A phenylalanine on a helix, with an aspartate and an isoleucine close by, marks this site on a phosphopantetheine attachment site family protein from Yersinia pestis. The binder is an antibody Fv, numbered sequentially along each chain. All structures and changes in binding described here are predicted, not measured.

Target sequence: MEQLLCEQLQLLLNVVSIQSHDNFFALGGDSFIAIRLTSVLRRNYGVELPLWKIFSVQTIAQIALVMEPAHQSAGRIQFVEDSI

Starting antibody: VH: QVQLQQSGPRLVRPSQTLSLTCAISGDSVSNSFALWSWIRQSPSRGLEWLGRTHYIYRWQNDYAVSVKSRITVNPDTSRNQFTLQLNSVTPEDTALYYCARLAFSEYGGYWGLDYWGQGTLVTVSS VL: QSALTQPASVSGSPGQSITISCTGTSSDLGEDSEVSWYQQHPDKAPKVLLYEVSKRASGVSSRFSGSKSGNTASLTISGLQAEDQADYHCSSEKGRSGSVFGGGTKLTVL

Computed backbone of the complex, before any changes:
């Protein structure tokens, strides 16, 4: 998990090296980098990392601890269906 | 049900400031899965994104390069609304102005602009 | 100029299928881009039809479908109906640079 996370963040942030103790926000991470990271991990690698978990922690190592293999889901996307 | 209600003047003189308000019901302006946007539409330019405000881990604003020097978008959590201010307007700013919500999933997919205000036709003329 | 290119108009008869194209650069509409489609009837705000290229918004008929190949996204409307007569807009999200839109396509149902 941590190696995959570092590889994707190196690409998204255009940096050559990421350490496990590095801070996501200090590396230049922001809301849009987090959105893109989460989408790439789920779509391309079958890894779930909800956005709110990224903002709950600070370091790359902490983010890696909350990454999980994705479950197959046919569930509806709730934001489009939030109102009745 | 999310609803966006726009208000503000429809006629603005050149060089003045265009100010519009978008009141939100059924959601919060501080919803961390939403970006609160201003978009305008004219026959010559079509739909044009102007800017937005959002709260994910902090308040952040993003503005289109074409208006960045003149635009401010502000949230107001106490009234659950957000505003557009566009300074130094010219007749080229005449357009139908919309506020809209850009939603996204907790897993990072954008769900598009799923709720729109009713639109405000703003005319900039003497 | 619009960042995304759409045909200015398309037409079809009831019951037919039509397709509206949306083409951009690789930075605007490339492999990882998330495309949305909007329907706009006269004097009304746009309404989201599709997001993430091909996913239908809530309440949208299965007659609306989407795809993307290379730098071109497509909206297909099957079983064309009179109420489908509207303007259709494509869009792509560019993060901090905001939403980019096509110039719009007027669909006429003959």
């Amino acid at each position: 998990m941590e190696q995959l996370l570092c590889e994707q963040l190196q690409l998204l942030l255009n940096v050559v090296s990421i350490q496990s103790h590095d801070n996501f926000f200090a590396l230049g991470g922001d809301s849009f980098i987090a959105i893109r990271l989460t989408s790439v991990l789920r779509r391309n690698y079958g890894v779930e990392l909800p956005l709110w978990k990224i903002f709950s922690v600070q370091t790359i190592a902490q983010i890696a601890l909350v990454m999980e293999p994705a479950h197959q889901s046919a569930g509806r996307i709730q934001f489009v269906e939030d109102s009745i | 049900q999310v609803q966006l209600q726009q208000s503000g003047p429809r006629l603005v003189r050149p060089s003045q400031t265009l100010s519009l308000t978008c009141a939100i019901s059924g959601d919060s302006v501080s919803n961390s899965f939403a970006l609160w946007s201003w978009i305008r539409q004219s026959p010559s330019r079509g739909l044009e994104w102007l800017g937005r405000t959002h709260y994910i881990y902090r308040w952040q604003n993003d503005y289109a390069v074409s208006v960045k020097s003149r635009i401010t978008v502000n949230p107001d959590t106490s009234r659950n609304q957000f505003t557009l201010q566009l300074n130094s307007v010219t007749p080229e700013d005449t357009a139908l102005y919309y506020c809209a919500r850009l939603a996204f999933s907790e897993y990072g997919g954008y769900w598009g602009l799923d709720y729109w205000g009713q639109g405000t036709l703003v005319t900039v003329s003497s | 100029q619009s960042a995304l290119t759409q045909p200015a108009s398309v037409s079809g008869s009831p019951g037919q299928s039509i397709t509206i194209s949306c083409t951009g650069t690789s930075s605007d509409l490339g492999e990882d881009s998330e495309v949305s489609w909007y329907q706009q009837h006269p004097d009304k705000a746009p309404k989201v039809l599709l997001y993430e290229v091909s996913k239908r918004a809530s309440g949208v008929s299965s007659r609306f479908s989407g795809s993307k190949s290379g730098n071109t996204a497509s909206l297909t409307i099957s079983g064309l109906q009179a109420e489908d007569q509207a303007d259709y807009h494509c869009s792509s999200e560019k993060g901090r640079s905001g939403s980019v839109f096509g110039g719009g396509t007027k669909l006429t149902v003959l």

At the start, target F32 is surrounded by heavy L35, R52, H54 and D62 and by light R96. The heavy CDR-H2 loop also covers target F25 and F55, while CDR-H3 reaches target I35 and L51. Each variant is made from, and compared with, the baseline: the best design so far.

## Light R96Y

Light R96Y is expected to leave binding about as it is. In CDR-L3, arginine forms a salt bridge with target D30 and rests against F32. Tyrosine, in a shifted pose, hydrogen-bonds to D30 and lies against both residues, apparently an even trade. The baseline stays.

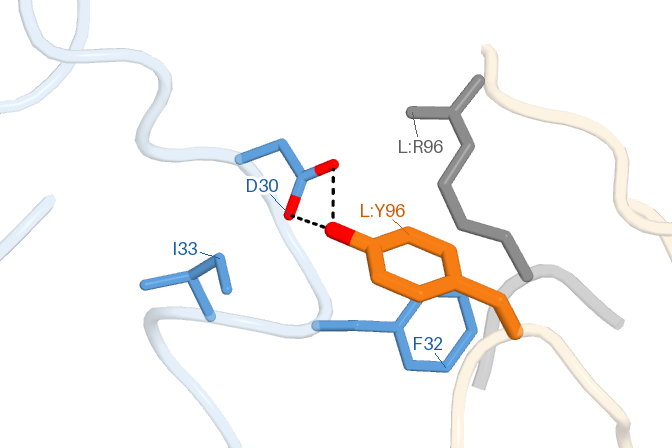
Light R96Y beside target D30, F32 and I33, with the old side chain gray, the new one orange and the target's residues blue. Here and below, any dashes link polar atoms that lie close in one sampled model; only those that persist from model to model count as bonds in the text.

## Light Y51L and G95T

Consider light Y51L with G95T: the pair hurts predicted binding and is set aside. Light Y51, in the framework, only grazes target V80, as light G95 does target F32. The variant cannot be placed reliably on the target, so contacts cannot say which edit is responsible.

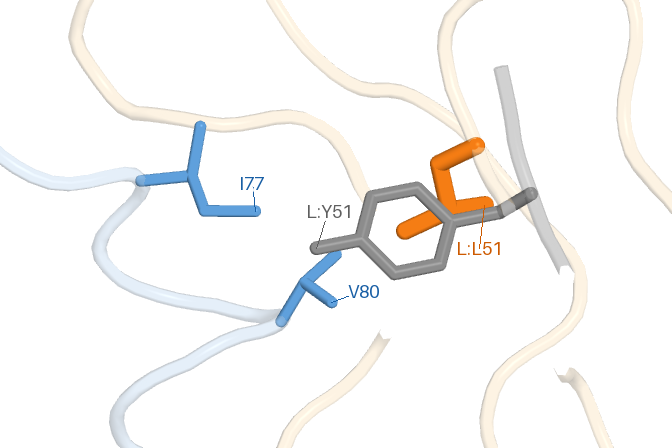
Light Y51L near target I77 and V80.

## Heavy D114P

The modelled effect of heavy D114P on target engagement is neutral. Neither residue at this CDR-H3 position holds a lasting contact with the target. The pose shifts and heavy F33 meets target L51, but without a clear benefit, so aspartate remains.

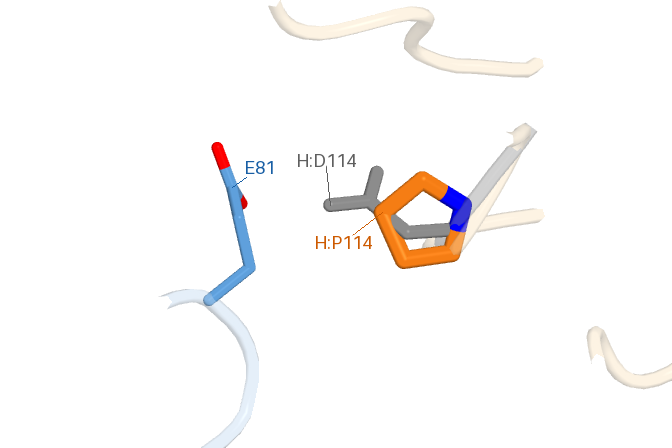
Heavy D114P near target E81, with the old binder laid onto the new pose.

## Light G95K

Light G95K is expected to weaken binding and is not kept. Glycine brushes target F32, whereas the lysine variant has no dependable pose. Both variants that replace this glycine fare worse, suggesting that CDR-L3 needs its small size or backbone freedom.

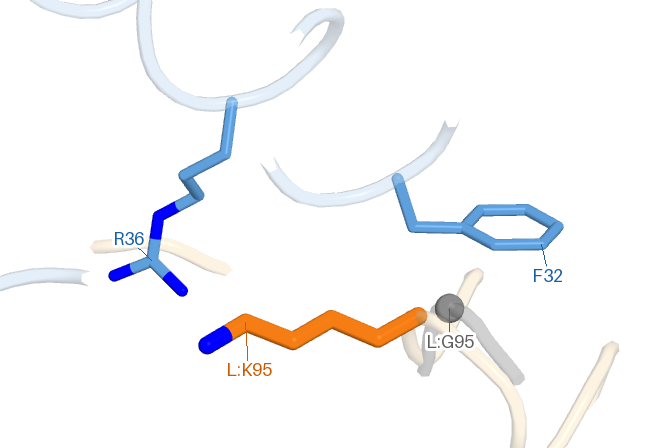
Light G95K near target F32 and R36, laid onto the earlier design's pose.

## Heavy Y107N

Take heavy Y107N, which makes little difference to predicted binding. The CDR-H3 tyrosine lies against target E48 and P50, while the smaller asparagine only skims target R42. A shift in pose brings heavy F33 onto target L51, perhaps offsetting the loss. The baseline keeps tyrosine.

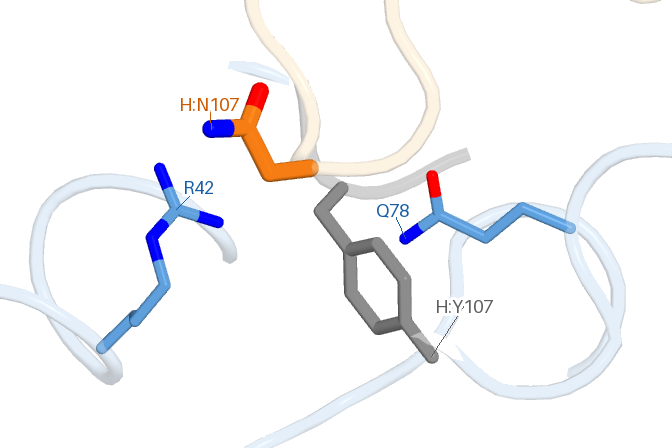
Heavy Y107N near target R42 and Q78, with the old binder laid onto the new pose.

## Heavy Y57P and light E34D

With heavy Y57P and light E34D, computed engagement falls below the baseline, and neither is kept. Heavy Y57 sits against target F25 and F55, and light E34 forms a salt bridge with target R43. Proline removes an aromatic ring and aspartate shortens the acid's reach. Either could matter, but the new contacts are uncertain.

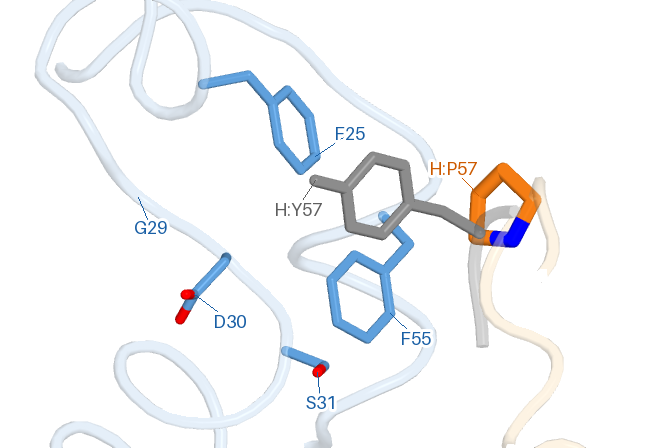
Heavy Y57P near target F25 and F55, laid onto the earlier design's pose.

## Heavy G108K and Y110K

Heavy G108K and Y110K together are expected to weaken binding, so the baseline stands. In CDR-H3, the glycine lightly touches target I35, T38, S39 and L51, and the tyrosine leans on I35. No reliable pose emerges. Two long, charged side chains plausibly suit this partly nonpolar surface poorly.

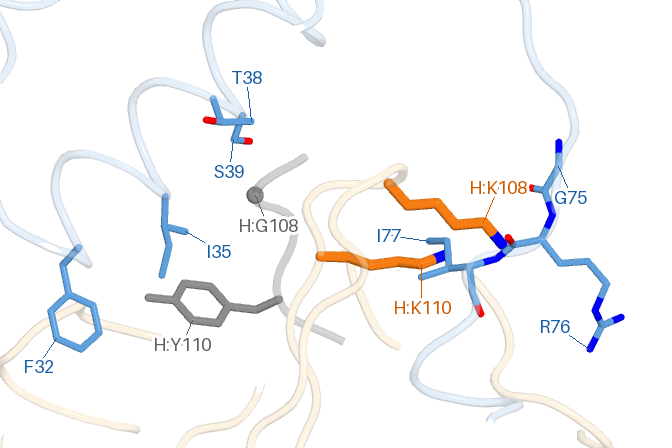
Heavy G108K and Y110K near target F32, I35, T38 and S39, laid onto the earlier design's pose.

## Heavy F33E and Y57D

Turn to heavy F33E with Y57D, which hurts predicted binding and is dropped. Heavy F33 has no stable contact in the baseline, while heavy Y57 covers target F25 and F55. A carboxylate would be costly to bury against those rings, although the variant's pose is unresolved and either edit may contribute.

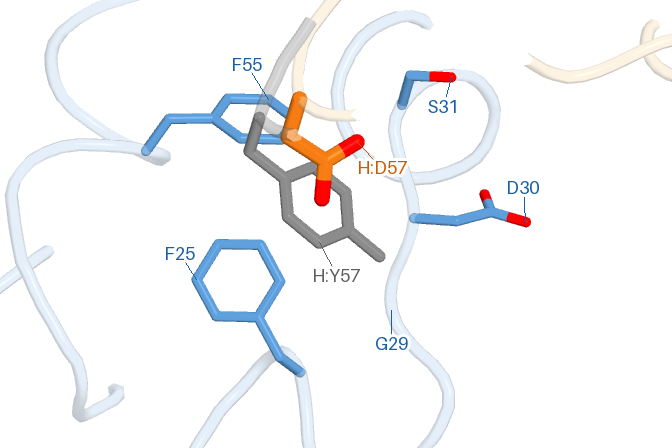
Heavy Y57D near target F25, D30 and F55.

## Heavy Y57M and F104L

With heavy Y57M and F104L, modelled engagement is comparable to the baseline. Methionine still covers target F25 and F55. Leucine keeps target I35 but loses L51, and in the shifted pose heavy Q60 hydrogen-bonds to target S31 and meets F32. Nonpolar replacements seem tolerable, though neither is carried forward.

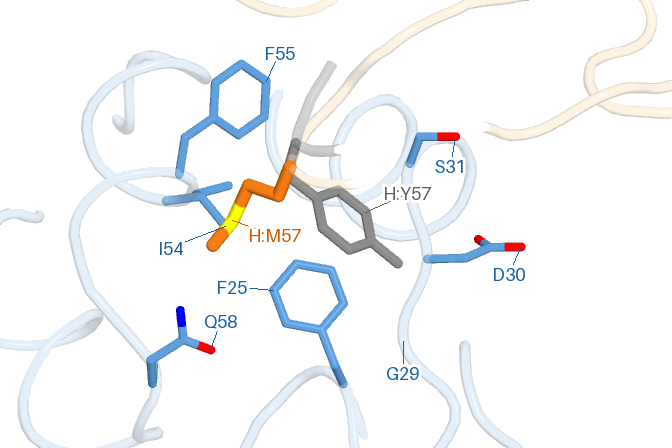
Heavy Y57M near target F25, I54 and F55.

## Heavy I56V

Heavy I56V is expected to improve binding greatly and enters the baseline. In CDR-H2, isoleucine contacts target S31 and F55; valine, one carbon smaller, contacts F25 and F55. The pose shifts, bringing heavy S32 onto target F55 and heavy F33 onto target L51, while light R96 loses its salt bridge with target D30. The smaller side chain probably lets the neighbouring loop settle onto this nonpolar patch.

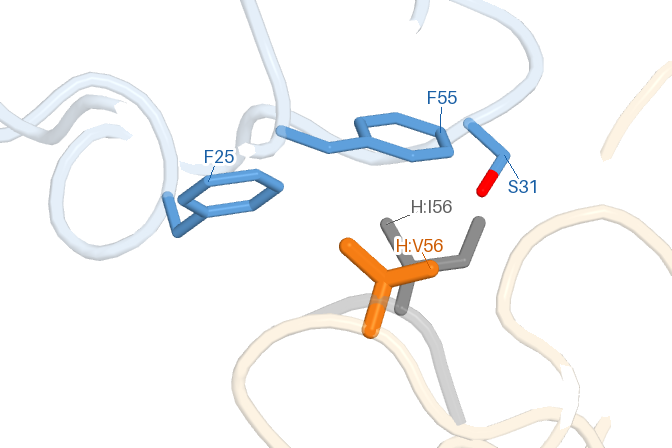
Heavy I56V near target F25, S31 and F55, with the old binder laid onto the new pose.

## Heavy L35I and light R96K

Consider heavy L35I with light R96K, which leaves predicted binding much the same. Isoleucine in CDR-H1 meets target F32 as leucine does. Lysine forms a salt bridge with target D30, where arginine now merely rests against it. Both edits conserve the chemistry, and neither is adopted.

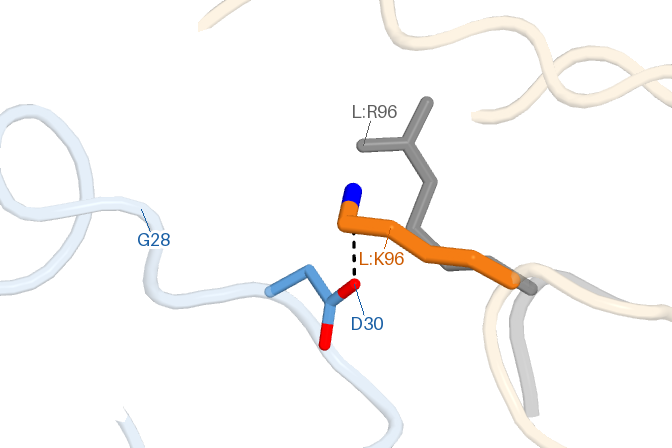
Light R96K near target G28 and D30.

## Heavy F104R

The computed effect of heavy F104R is a large loss of target engagement, so phenylalanine stays. Its ring in CDR-H3 lies against target S31, I35 and L51, while the arginine variant finds no trustworthy pose. Since leucine is tolerated in an earlier pair, the likely requirement is a nonpolar side chain, not necessarily a ring.

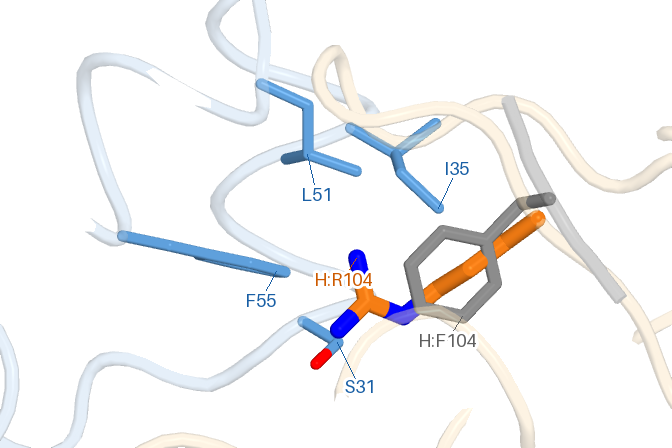
Heavy F104R near target S31, I35 and L51, laid onto the earlier design's pose.

## Heavy Q60R

Heavy Q60R is expected to leave binding roughly unchanged. Glutamine in CDR-H2 grazes target D30, whereas arginine hydrogen-bonds to the backbone of target G29. Heavy Y57 gains a hydrogen bond to target N23, but heavy F104 leaves target L51. The changes may cancel, and glutamine remains.

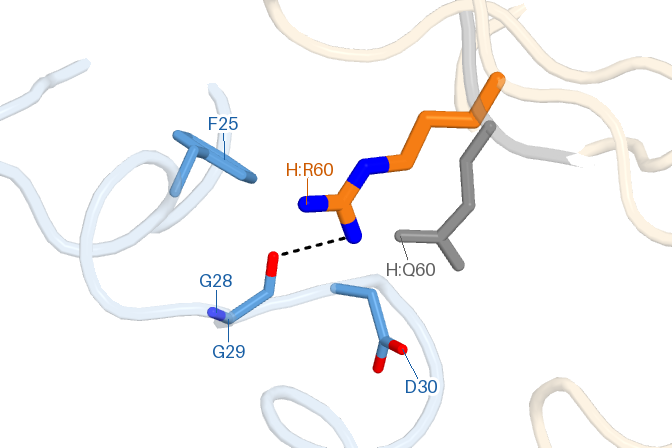
Heavy Q60R near target G29 and D30.

## Heavy S105M and E106F

Take heavy S105M with E106F: the pair helps predicted binding, and both join the baseline. Heavy position 105 only brushes target L51 before and after. Heavy position 106 retains its backbone-to-backbone hydrogen bonds with target L51 and W52 and its packing against W52, and now also reaches target S83. A ring may suit the tryptophan better than an acid does, but neither edit is tested alone.

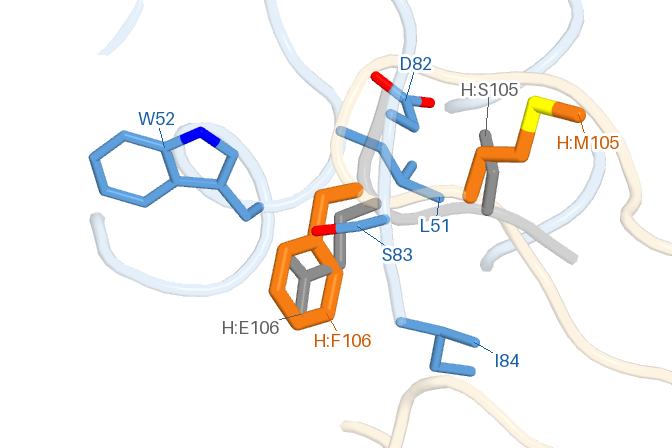
Heavy E106F and S105M near target L51, W52 and S83.

## Heavy R101N

With heavy R101N, modelled engagement drops far below the baseline, and arginine is retained. It scarcely reaches target I84, and asparagine holds no steady contact. Yet the pose shifts: heavy F33 leaves target L51, heavy F104 leaves target F32, and heavy F106 loses its backbone hydrogen bond with target L51. The arginine may support the shape of CDR-H3.

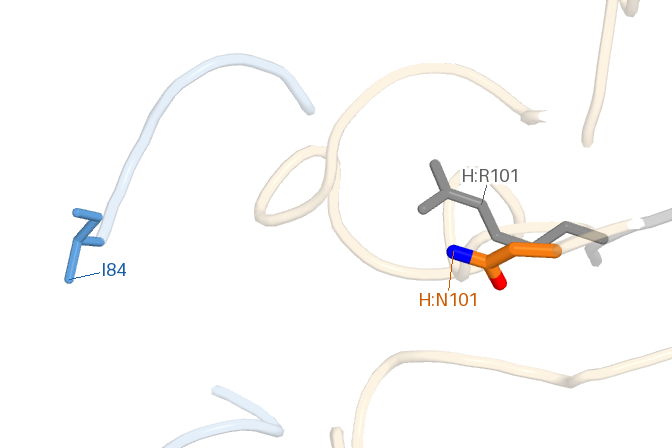
Heavy R101N near target I84.

## Heavy S32M and L35M

Heavy S32M and L35M are expected to leave binding about level and are not kept. The CDR-H1 methionines preserve the contacts with target F55 and F32, respectively. Heavy L102 and light E93 gain contact with target F32. In apparent exchange, heavy H54 and Y107 lose hydrogen bonds to target S31 and R42, and heavy Y110 leaves target I35.

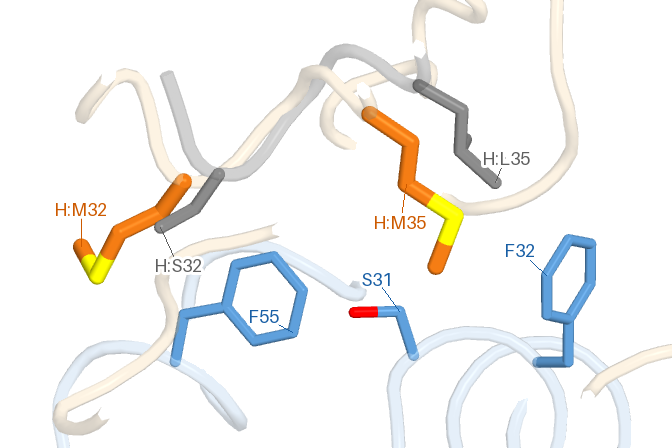
Heavy L35M and S32M near target S31, F32 and F55.

## Heavy L35A and light E34F

Turn to heavy L35A with light E34F, which greatly helps predicted binding; both are carried forward. Alanine only skims target F32, where leucine lies against it. Light E34 in CDR-L1 has no lasting contact in this baseline, but phenylalanine spreads over target I35, R36 and S39.

Heavy H54 also settles against target S31 and F32, and heavy Q60 hydrogen-bonds to target D30, while light R96 leaves target F32. The ring may add helix coverage as alanine frees room, though their contributions cannot be separated.

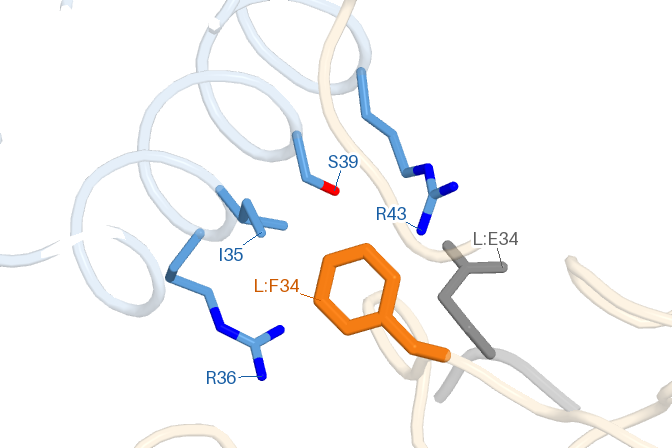
Light E34F near target I35, R36, S39 and R43.

## What the site favors

The best design overall carries heavy L35A, I56V, S105M and E106F with light E34F, and is predicted to bind far better than the start.

Final antibody: VH: QVQLQQSGPRLVRPSQTLSLTCAISGDSVSNSFAAWSWIRQSPSRGLEWLGRTHYVYRWQNDYAVSVKSRITVNPDTSRNQFTLQLNSVTPEDTALYYCARLAFMFYGGYWGLDYWGQGTLVTVSS VL: QSALTQPASVSGSPGQSITISCTGTSSDLGEDSFVSWYQQHPDKAPKVLLYEVSKRASGVSSRFSGSKSGNTASLTISGLQAEDQADYHCSSEKGRSGSVFGGGTKLTVL

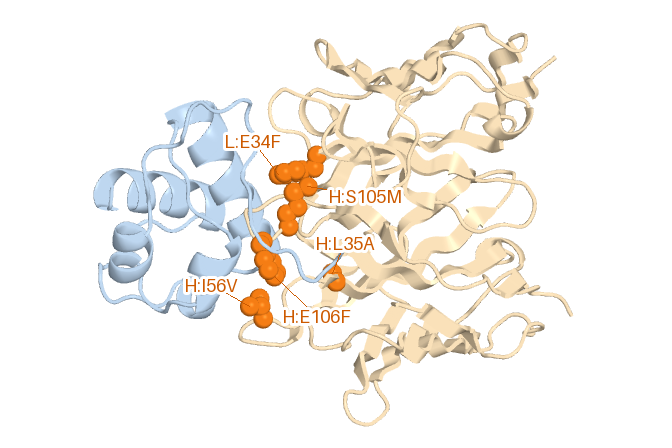
The whole final complex, with the target pale blue, the binder pale orange and the side chains that differ from the start as orange spheres.

The predictions favor nonpolar side chains of suitable size. Against target F25 and F55, heavy position 56 prefers valine to isoleucine, and heavy position 57 accepts tyrosine or methionine. Against target I35, heavy position 104 accepts phenylalanine or leucine. Heavy F33 covers target L51, W52 and F55, while heavy R52, H54, F104 and Y110 enclose target F32.

On the evidence of paired edits, the predictions also favor phenylalanine at heavy 106 with methionine at heavy 105, and phenylalanine at light 34 with alanine at heavy 35. Polar contacts complete the modelled interface: the heavy F106 backbone pairs with target L51 and W52, and light D32 and R96 form salt bridges with target R43 and D30, although the latter bridge appears replaceable.

The predictions argue against arginine at heavy 104 and, less directly, against proline or aspartate at heavy 57 and paired lysines at heavy 108 and 110. They favor keeping light G95 and heavy R101, whose importance their faint target contacts do not reveal.